A minibinder for a PucR family transcriptional regulator

The surface this binder covers is mostly helical, formed by stretches near the two ends of the target chain. Leucines and aromatic rings make a hydrophobic patch, accompanied by histidines and charged side chains. The target is a PucR family transcriptional regulator from an unclassified Paenibacillus, possibly a single domain of it.

Target sequence: MSIRQPAEDLNAFMAEVFEPLQPAKGQTGGLEETLMTYMACGGSAVQAAAALHIHINTLYQRIHKIEEILGMSLSNQEHLLHLQLVCYLKQTYRSS

Starting 93-residue binder: NKKLRKKLQKIFNKLKKINKKIAKAKNEGVSVKTLEKELKELEAVYEYLKKLEKEVKSKFLKKAIEILMAMAEHQISKLRSLLAKRKAKEKAQ

This is the structural model for those sequences.
């Protein structure tokens, strides 16, 4: 007699993507913020860099790092859909 | 599986719209009948996703379906709770 906990399922999906993006001790953060901003800007690197107040080269370096950590490519449409879903969950259902 | 991806995008857009309606209904006097209509729609989406999950081969699309099903379940739970409160309030009056 187990009652499904939908919020716990959503948190697991978010953690799967965002936990690997947390900065290691002594390293600069910002990968989670970068991914969220990039998706909010419709995948526009120029707009995302402007919104983050960073140089576009830094934005590209962070995007490449995100892809490396997650084993994904933002040019792959299936990977992109997955990340769009998870970013929406983070924005909408944020758990503490 | 370009077709499946596009279907999932459409379902995603629909669930986003329903989530906004649920949030709005908490603050406004939306009828029990309207809430029941949205609940029926969500239940149909959930069952459709279950059928699609059986046909999917891509692990990324399978994960997307799992996320969408969890979103729908979360929204169904929210709507059922809201409906129960609204029905109890109407009965007390």
């Amino acid at each position: 007699m187990s009652i499904r906990q939908p919020a716990e399922d959503l948190n697991a999906f978010m953690a799967e993507v965002f936990e690997p993006l947390q900065p290691a001790k002594g390293q600069t953060g910002g990968l989670e913020e970068t991914l969220m901003t990039y998706m909010a800007c419709g995948g526009s690197a120029v707009q995302a860099a402007a919104a983050l107040h960073i140089h576009i080269n830094t934005l590209y370096q962070r995007i490449h790092k995100i892809e490396e950590i997650l084993g994904m490519s933002l040019s792959n449409q299936e990977h992109l859909l997955h990340l769009q879903l998870v970013c929406y969950l983070k924005q909408t259902y944020r758990s503490s | 599986n370009k077709k499946l991806r596009k279907k999932l995008q459409k379902i995603f857009n629909k669930l986003k719209k329903i989530n906004k309606k649920i949030a709005k209904a908490k603050n406004e006097g939306v009828s029990v009948k309207t809430l029941e209509k949205e609940l029926k729609e969500l239940e149909a989406v959930y069952e459709y996703l279950k059928k699609l999950e059986k046909e999917v081969k891509s692990k990324f699309l399978k994960k997307a379906i799992e996320i969408l099903m969890a979103m729908a379940e979360h929204q169904i739970s929210k709507l059922r709770s809201l409906l129960a409160k609204r029905k109890a309030k109407e009965k007390a009056q």

Every structure here is modelled, and each effect on binding is a computational judgement of the interface rather than a measurement.

All changes are in the binder, which meets the target with its first and third helices. From the first, Phe12 rests on target Gln84, Leu85 and Tyr88. The third runs from Phe60, beside target His79, past Ile67 on the hydrophobic patch, to His74 near target Tyr93. The starting binder serves as the best design so far until a trial beats it.

Trial 1. After p.Phe60His/p.Ile67Ala/p.Leu83Ile, the predicted affinity for the target is lower. His60 keeps the phenylalanine's contacts and adds hydrogen bonds to target His79 and His82. Ala67, however, cannot reach target Leu89, and binder Lys63 leaves target Phe13. Position 83 has no lasting contact either way. In this combination, the lost hydrophobic contact may outweigh the new bonds.

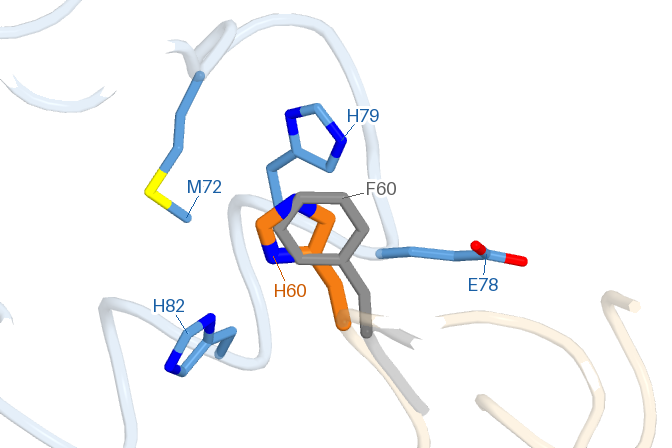
p.Phe60His near target Met72, Glu78, His79 and His82, with the old side chain gray, the new one orange and target residues blue. The close-ups each come from a single predicted structure, whose polar contacts are dashed; the description keeps to bonds found in a majority of the models.

Trial 2. Against the best design so far, the p.Ala64Val/p.Met71His variant roughly ties on predicted affinity. Ala64 only grazes the target, whereas valine settles against its Leu81 and His82. His71 meets target Tyr88 and Leu89, as methionine does. In the first helix, Leu8 loses target Leu81 and Asn19 its hydrogen bond to target Tyr93, so gains and losses may cancel.

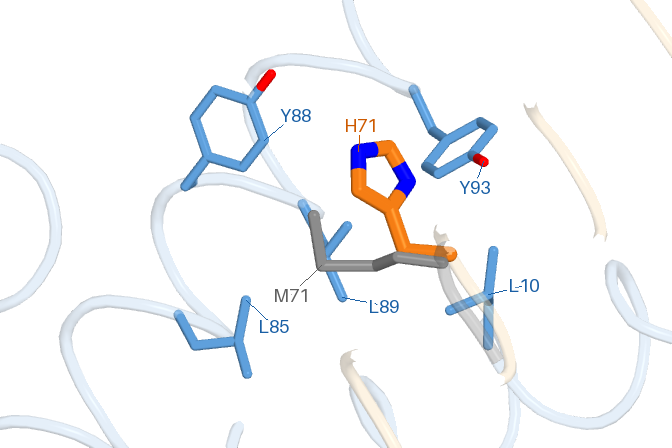
p.Met71His with target Tyr88, Leu89 and Tyr93.

Trial 3. The p.Ile67Ala/p.Ala70Ser variant's modelled grip on the target is looser than before. Ile67 spans target Phe13, Leu85 and Leu89, while alanine touches only Phe13. Residue 70 trades target Phe13 for Leu10, and binder Lys63 also loses Phe13. Shrinking one side chain and making its neighbour polar probably leaves the hydrophobic patch less well covered.

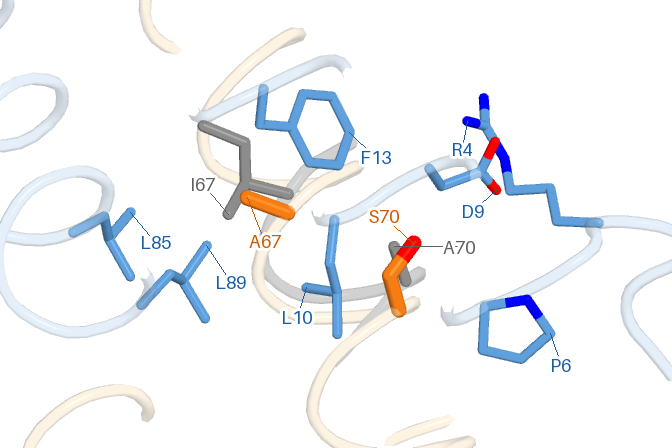
p.Ile67Ala/p.Ala70Ser with target Leu10, Phe13, Leu85 and Leu89.

Trial 4. Binding-wise, the p.Gln9Tyr/p.Ala64Phe/p.Glu73Trp variant is predicted to be impaired. Tyr9 gains firmer contact with target Leu81, and Phe64 meets Leu81, His82 and Leu85. Trp73 keeps target Pro6 but gives up the salt bridge to Arg4. Binder Leu8, Phe60 and Glu66 lose contact with target Leu81, Met72 and Phe13 respectively, suggesting that the added bulk disturbs the fit.

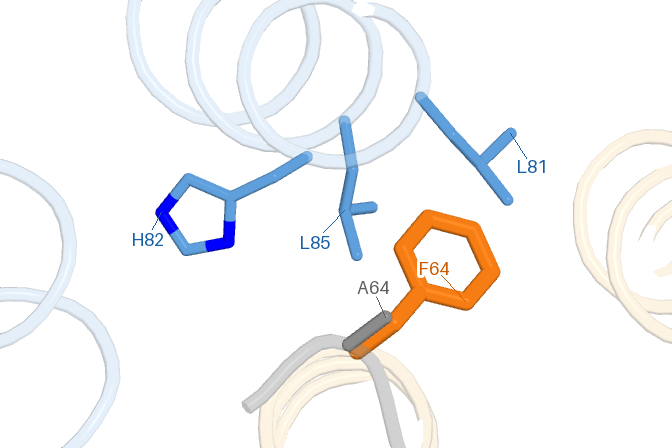
p.Ala64Phe with target Leu81, His82 and Leu85.

Trial 5. Introducing p.Lys16Tyr/p.Met71Tyr/p.Glu73Asp is expected to lower binding to the target sharply. The complex cannot be modelled reliably, so the new contacts are unknown. Lys16 and Met71 both lie against target Tyr88, where rigid rings might crowd each other, and aspartate has less reach toward target Arg4. These are only possibilities.

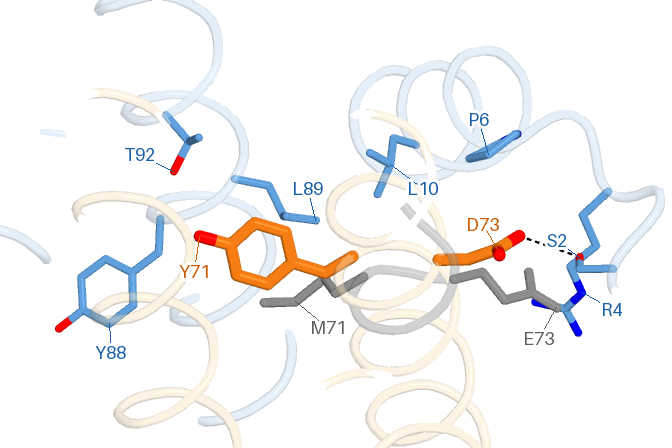
p.Met71Tyr/p.Glu73Asp with target Arg4, Pro6, Tyr88 and Leu89.

Trial 6. After p.Gln9Phe/p.Glu66Leu/p.Glu73Leu, the computed affinity is about the same. Phe9 stays at the fringe, and Leu66 touches target Phe13 as glutamate does. Leu73 keeps target Pro6 and loses the salt bridge to Arg4, but also removes a negative charge near target Asp9. That attraction and repulsion may offset each other; here the salt bridge appears dispensable.

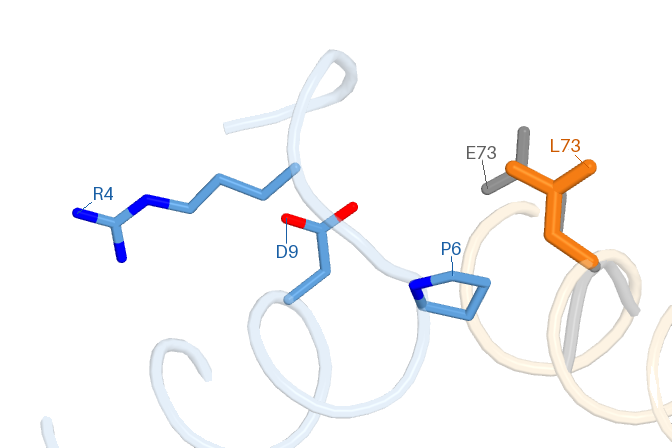
p.Glu73Leu with target Arg4, Pro6 and Asp9.

Trial 7. Against the best design so far, the p.Leu61Ile/p.Ile67Leu variant loses heavily on predicted affinity. Ile61 still meets target Glu78, and Leu67 keeps target Phe13, Leu85 and Leu89 while adding Val86. The contacts do not explain the drop. Leucine and isoleucine branch at different carbons, so shape may matter at either position.

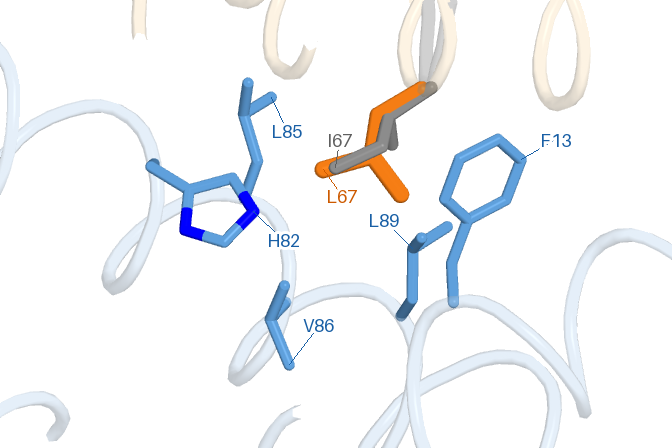
p.Ile67Leu with target Phe13, Leu85, Val86 and Leu89.

Trial 8. The p.Lys63Asp/p.Ile67Val/p.Met71Arg variant's predicted grip on the target is far looser than before. No dependable placement of the binder emerges. Lys63 forms a salt bridge with target Glu16, which aspartate would be expected to repel. Arg71 would bring charge toward target Leu89, and Val67 offers less hydrophobic surface. Their individual effects cannot be separated.

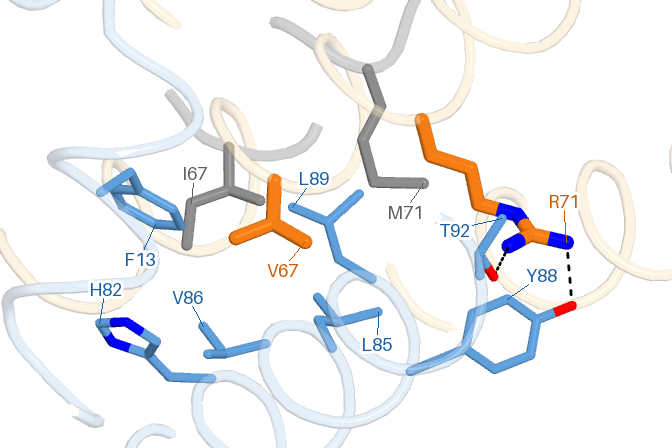
p.Ile67Val/p.Met71Arg with target Phe13, Leu85, Tyr88 and Leu89.

Trial 9. Binding-wise, the p.Arg5Ser/p.Leu61His variant is computed to be impaired. The long Arg5 side chain lies along target Gln77 and Glu78, which serine only brushes. His61 retains the contact with Glu78. Binder Lys63 and Ala70 both lose target Phe13, so trimming this edge may loosen the fit further along.

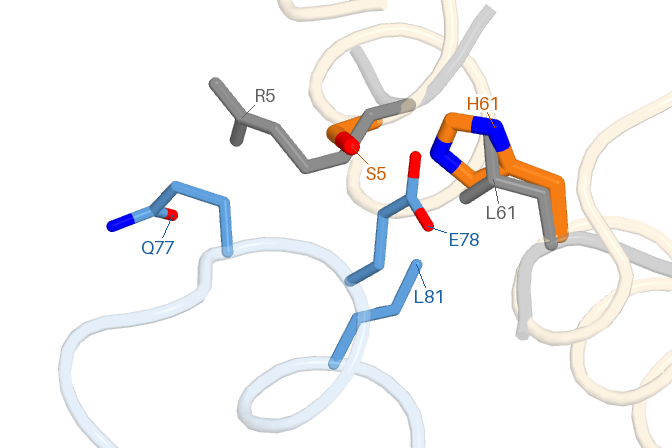
p.Arg5Ser/p.Leu61His with target Gln77, Glu78 and Leu81.

Trial 10. Introducing p.Lys16Glu/p.Leu68Ile is predicted to lower binding to the target greatly. Glu16 of the binder still touches target Tyr88, and Ile68 still touches target Leu85. The losses lie along the first helix: Arg5 leaves target Glu78, Phe12 leaves target Gln84, and Asn19 no longer bonds to target Tyr93. The charge reversal or the altered branching may shift that helix.

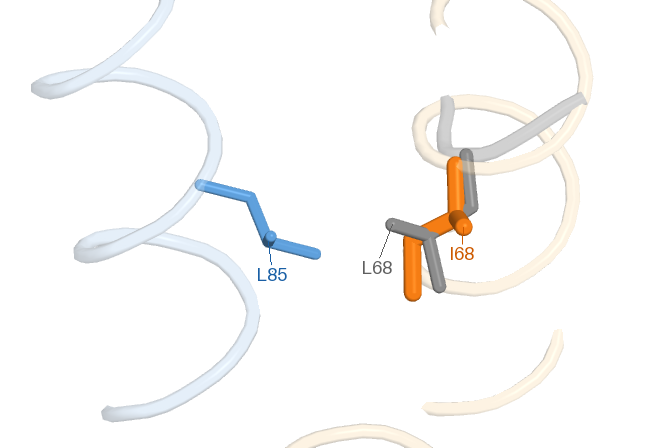
p.Leu68Ile beside target Leu85.

Trial 11. After p.Ser58Asn/p.Ile67Tyr/p.His74Phe, the modelled affinity is much lower. Asn58, in a loop, loses serine's hydrogen bond to target Glu78. Tyr67 adds contact with target Val86 and a hydrogen bond to His82, but Phe74 keeps only target Tyr93, losing Pro6, Ala7 and Leu10. A large central ring may hold the third helix away at its ends.

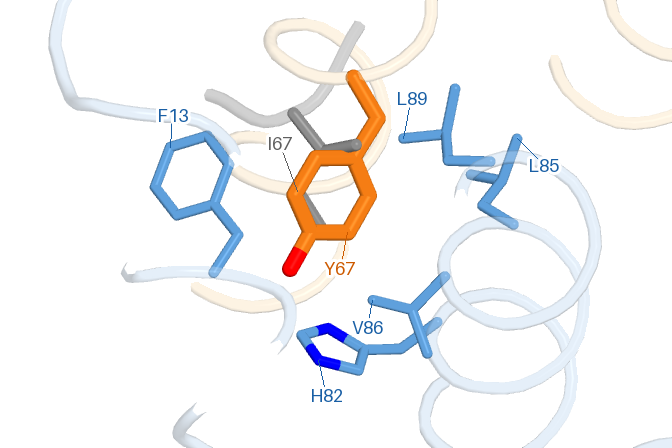
p.Ile67Tyr with target Phe13, His82, Leu85, Val86 and Leu89.

Trial 12. Against the best design so far, the p.Phe60His/p.Met71His variant wins on predicted affinity. His60 again bonds to target His79 and His82. His71 keeps target Tyr88 and Leu89 and now hydrogen-bonds to Tyr93, although binder Asn19 loses its bonds to both tyrosines. Histidine plausibly suits these sites by offering a ring for packing and nitrogens for hydrogen bonding. Each change has appeared in other company without a gain, so neither earns sole credit. Both are carried forward.

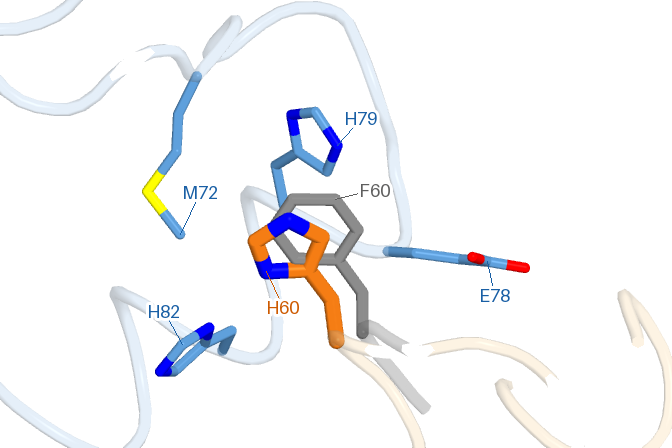
p.Phe60His with target Met72, Glu78, His79 and His82.

Trial 13. The p.Ala64Val/p.Ile67Ala/p.His74Ile variant's predicted grip on the target is tighter than before. Val64 extends alanine's contact with target Leu81 to His82 and Leu85. Ala67 retains only target Phe13, while Ile74 keeps target Tyr93 and exchanges Leu10 for Pro6 and Ala7. Binder Arg5 regains target Glu78, and Asn19 its bond to target Tyr88.

Ala67 also appears in trials 1 and 3, both predicted losses. Here Val64 covers the Leu85 it vacates and His71 holds Leu89, which may make a small residue acceptable. All three changes join the histidines at 60 and 71 in the best design so far.

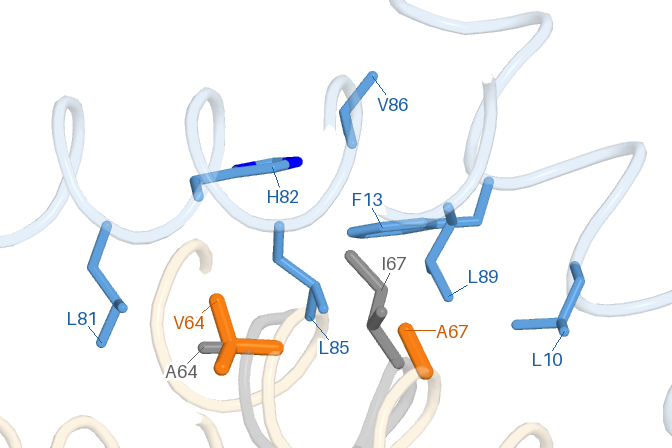
p.Ile67Ala/p.Ala64Val with target Phe13, Leu81, His82, Leu85 and Leu89.

Trial 14. Binding-wise, the p.Arg5Ala/p.Gln9Asn/p.Ile74Trp variant is predicted to be impaired. Ala5 keeps target Gln77 but loses Glu78, and Asn9 remains marginal. Trp74 touches only target Tyr93, and neighbouring binder Gln75 loses a hydrogen bond to that tyrosine. As with Phe74, a large ring seems poorly shaped to reach target Pro6 and Ala7.

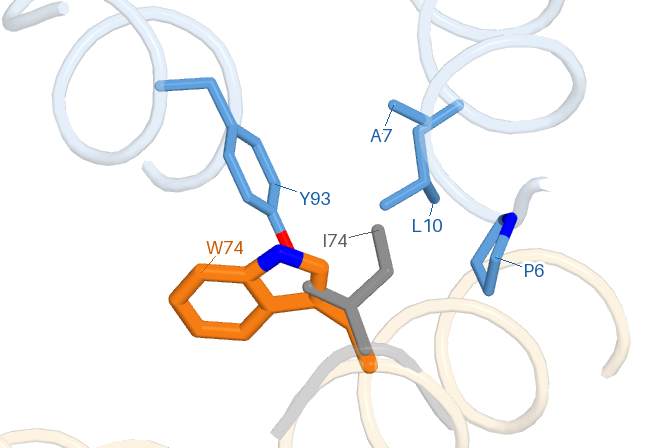
p.Ile74Trp with target Pro6, Ala7, Leu10 and Tyr93.

Trial 15. Introducing p.Arg5Gln/p.Lys63Arg/p.Val64Glu is expected to lower binding to the target. Gln5 trades target Gln77 for Leu81. Arg63 preserves the salt bridge to target Glu16 but loses His82. Glu64 hydrogen-bonds to His82, yet gives up Leu81 and places a charge beside Leu85, probably at a cost. Binder Ser58 and His60 also lose their bonds to target Glu78 and His79 respectively.

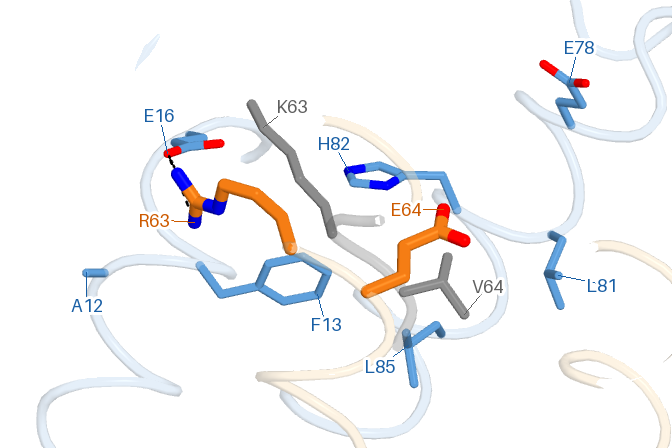
p.Val64Glu/p.Lys63Arg with target Glu16, Leu81, His82 and Leu85.

Trial 16. After p.His60Tyr/p.His71Leu/p.Glu73Leu, the predicted affinity is lower. Tyr60 and Leu71 keep the histidines' packing partners but none of their hydrogen bonds, and binder Gln75 loses its bond to target Tyr93. Leu73 drops the salt bridge to target Arg4. Since that change is tolerated in trial 6, the missing hydrogen bonds are the likelier cause.

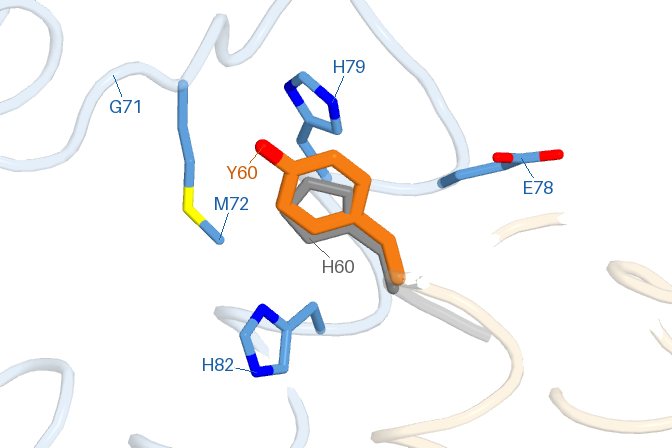
p.His60Tyr with target Met72, His79 and His82.

Trial 17. Against the best design so far, the p.Arg5Tyr/p.Ala67Arg variant loses on computed affinity. Tyr5 exchanges target Glu78 for Leu81. Arg67 keeps target Phe13, adds Leu10 and hydrogen-bonds to the backbone of Asp9, but binder Lys63 loses target Phe13 and His82. A long, charged side chain may sit awkwardly on this hydrophobic patch despite its new bond.

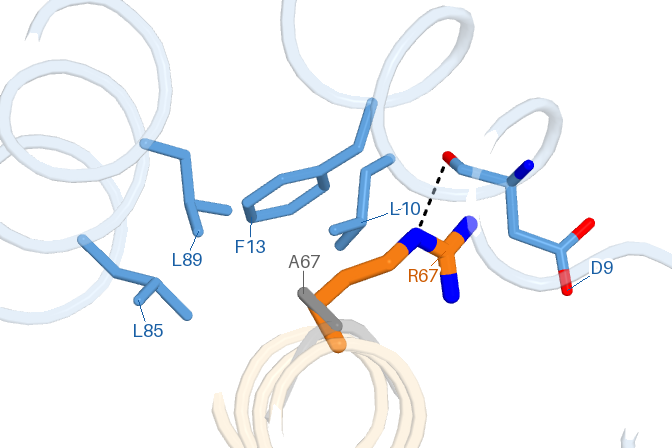
p.Ala67Arg with target Asp9, Leu10 and Phe13.

The best design overall is that of trial 13, carrying p.Phe60His/p.Ala64Val/p.Ile67Ala/p.Met71His/p.His74Ile. Its interface is modelled with confidence, and it is predicted to bind better than the starting design.

Final binder sequence: NKKLRKKLQKIFNKLKKINKKIAKAKNEGVSVKTLEKELKELEAVYEYLKKLEKEVKSKHLKKVIEALMAHAEIQISKLRSLLAKRKAKEKAQ

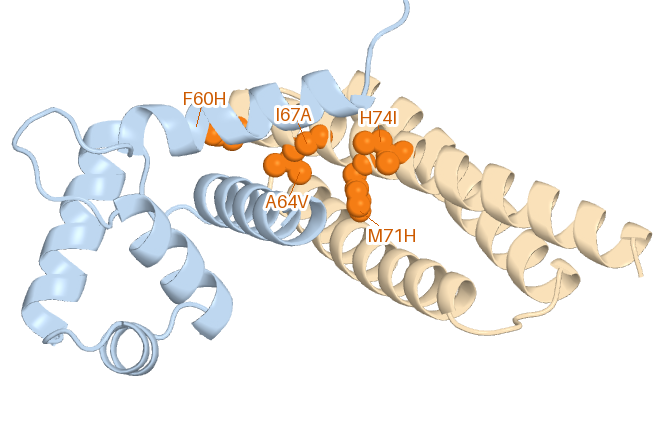
The whole final complex, with the target pale blue, the binder pale orange and side chains that differ from the start as orange spheres.

For this target, the predictions favor a third helix with a closely fitting hydrophobic face and hydrogen bonds toward both ends. Histidine at binder position 60 bonds to target His79 and His82, and histidine at 71 to target Tyr93. Between them, a compact valine at 64 covers target Leu81 and Leu85. Alanine at 67 is favored only in the company of the other retained changes, and isoleucine at 74 fits against target Pro6, Ala7 and Tyr93.

The predictions also favor keeping binder Arg5 and Ser58 beside target Glu78, a positive charge at 63 facing target Glu16, and Leu68 on target Leu85. Binder Phe12, never varied, holds the first helix against target Leu81, Gln84, Leu85 and Tyr88, with Lys16 alongside. The salt bridge from binder Glu73 seems less essential.

They disfavor large aromatic side chains at 64, 67, 71 and 74, charges on the hydrophobic patch, and acidic replacements for Lys16 or Lys63, though all this evidence comes from combined changes. Even swaps between leucine and isoleucine can carry a large predicted cost, and extra contacts at one position may be paid for elsewhere along the helix.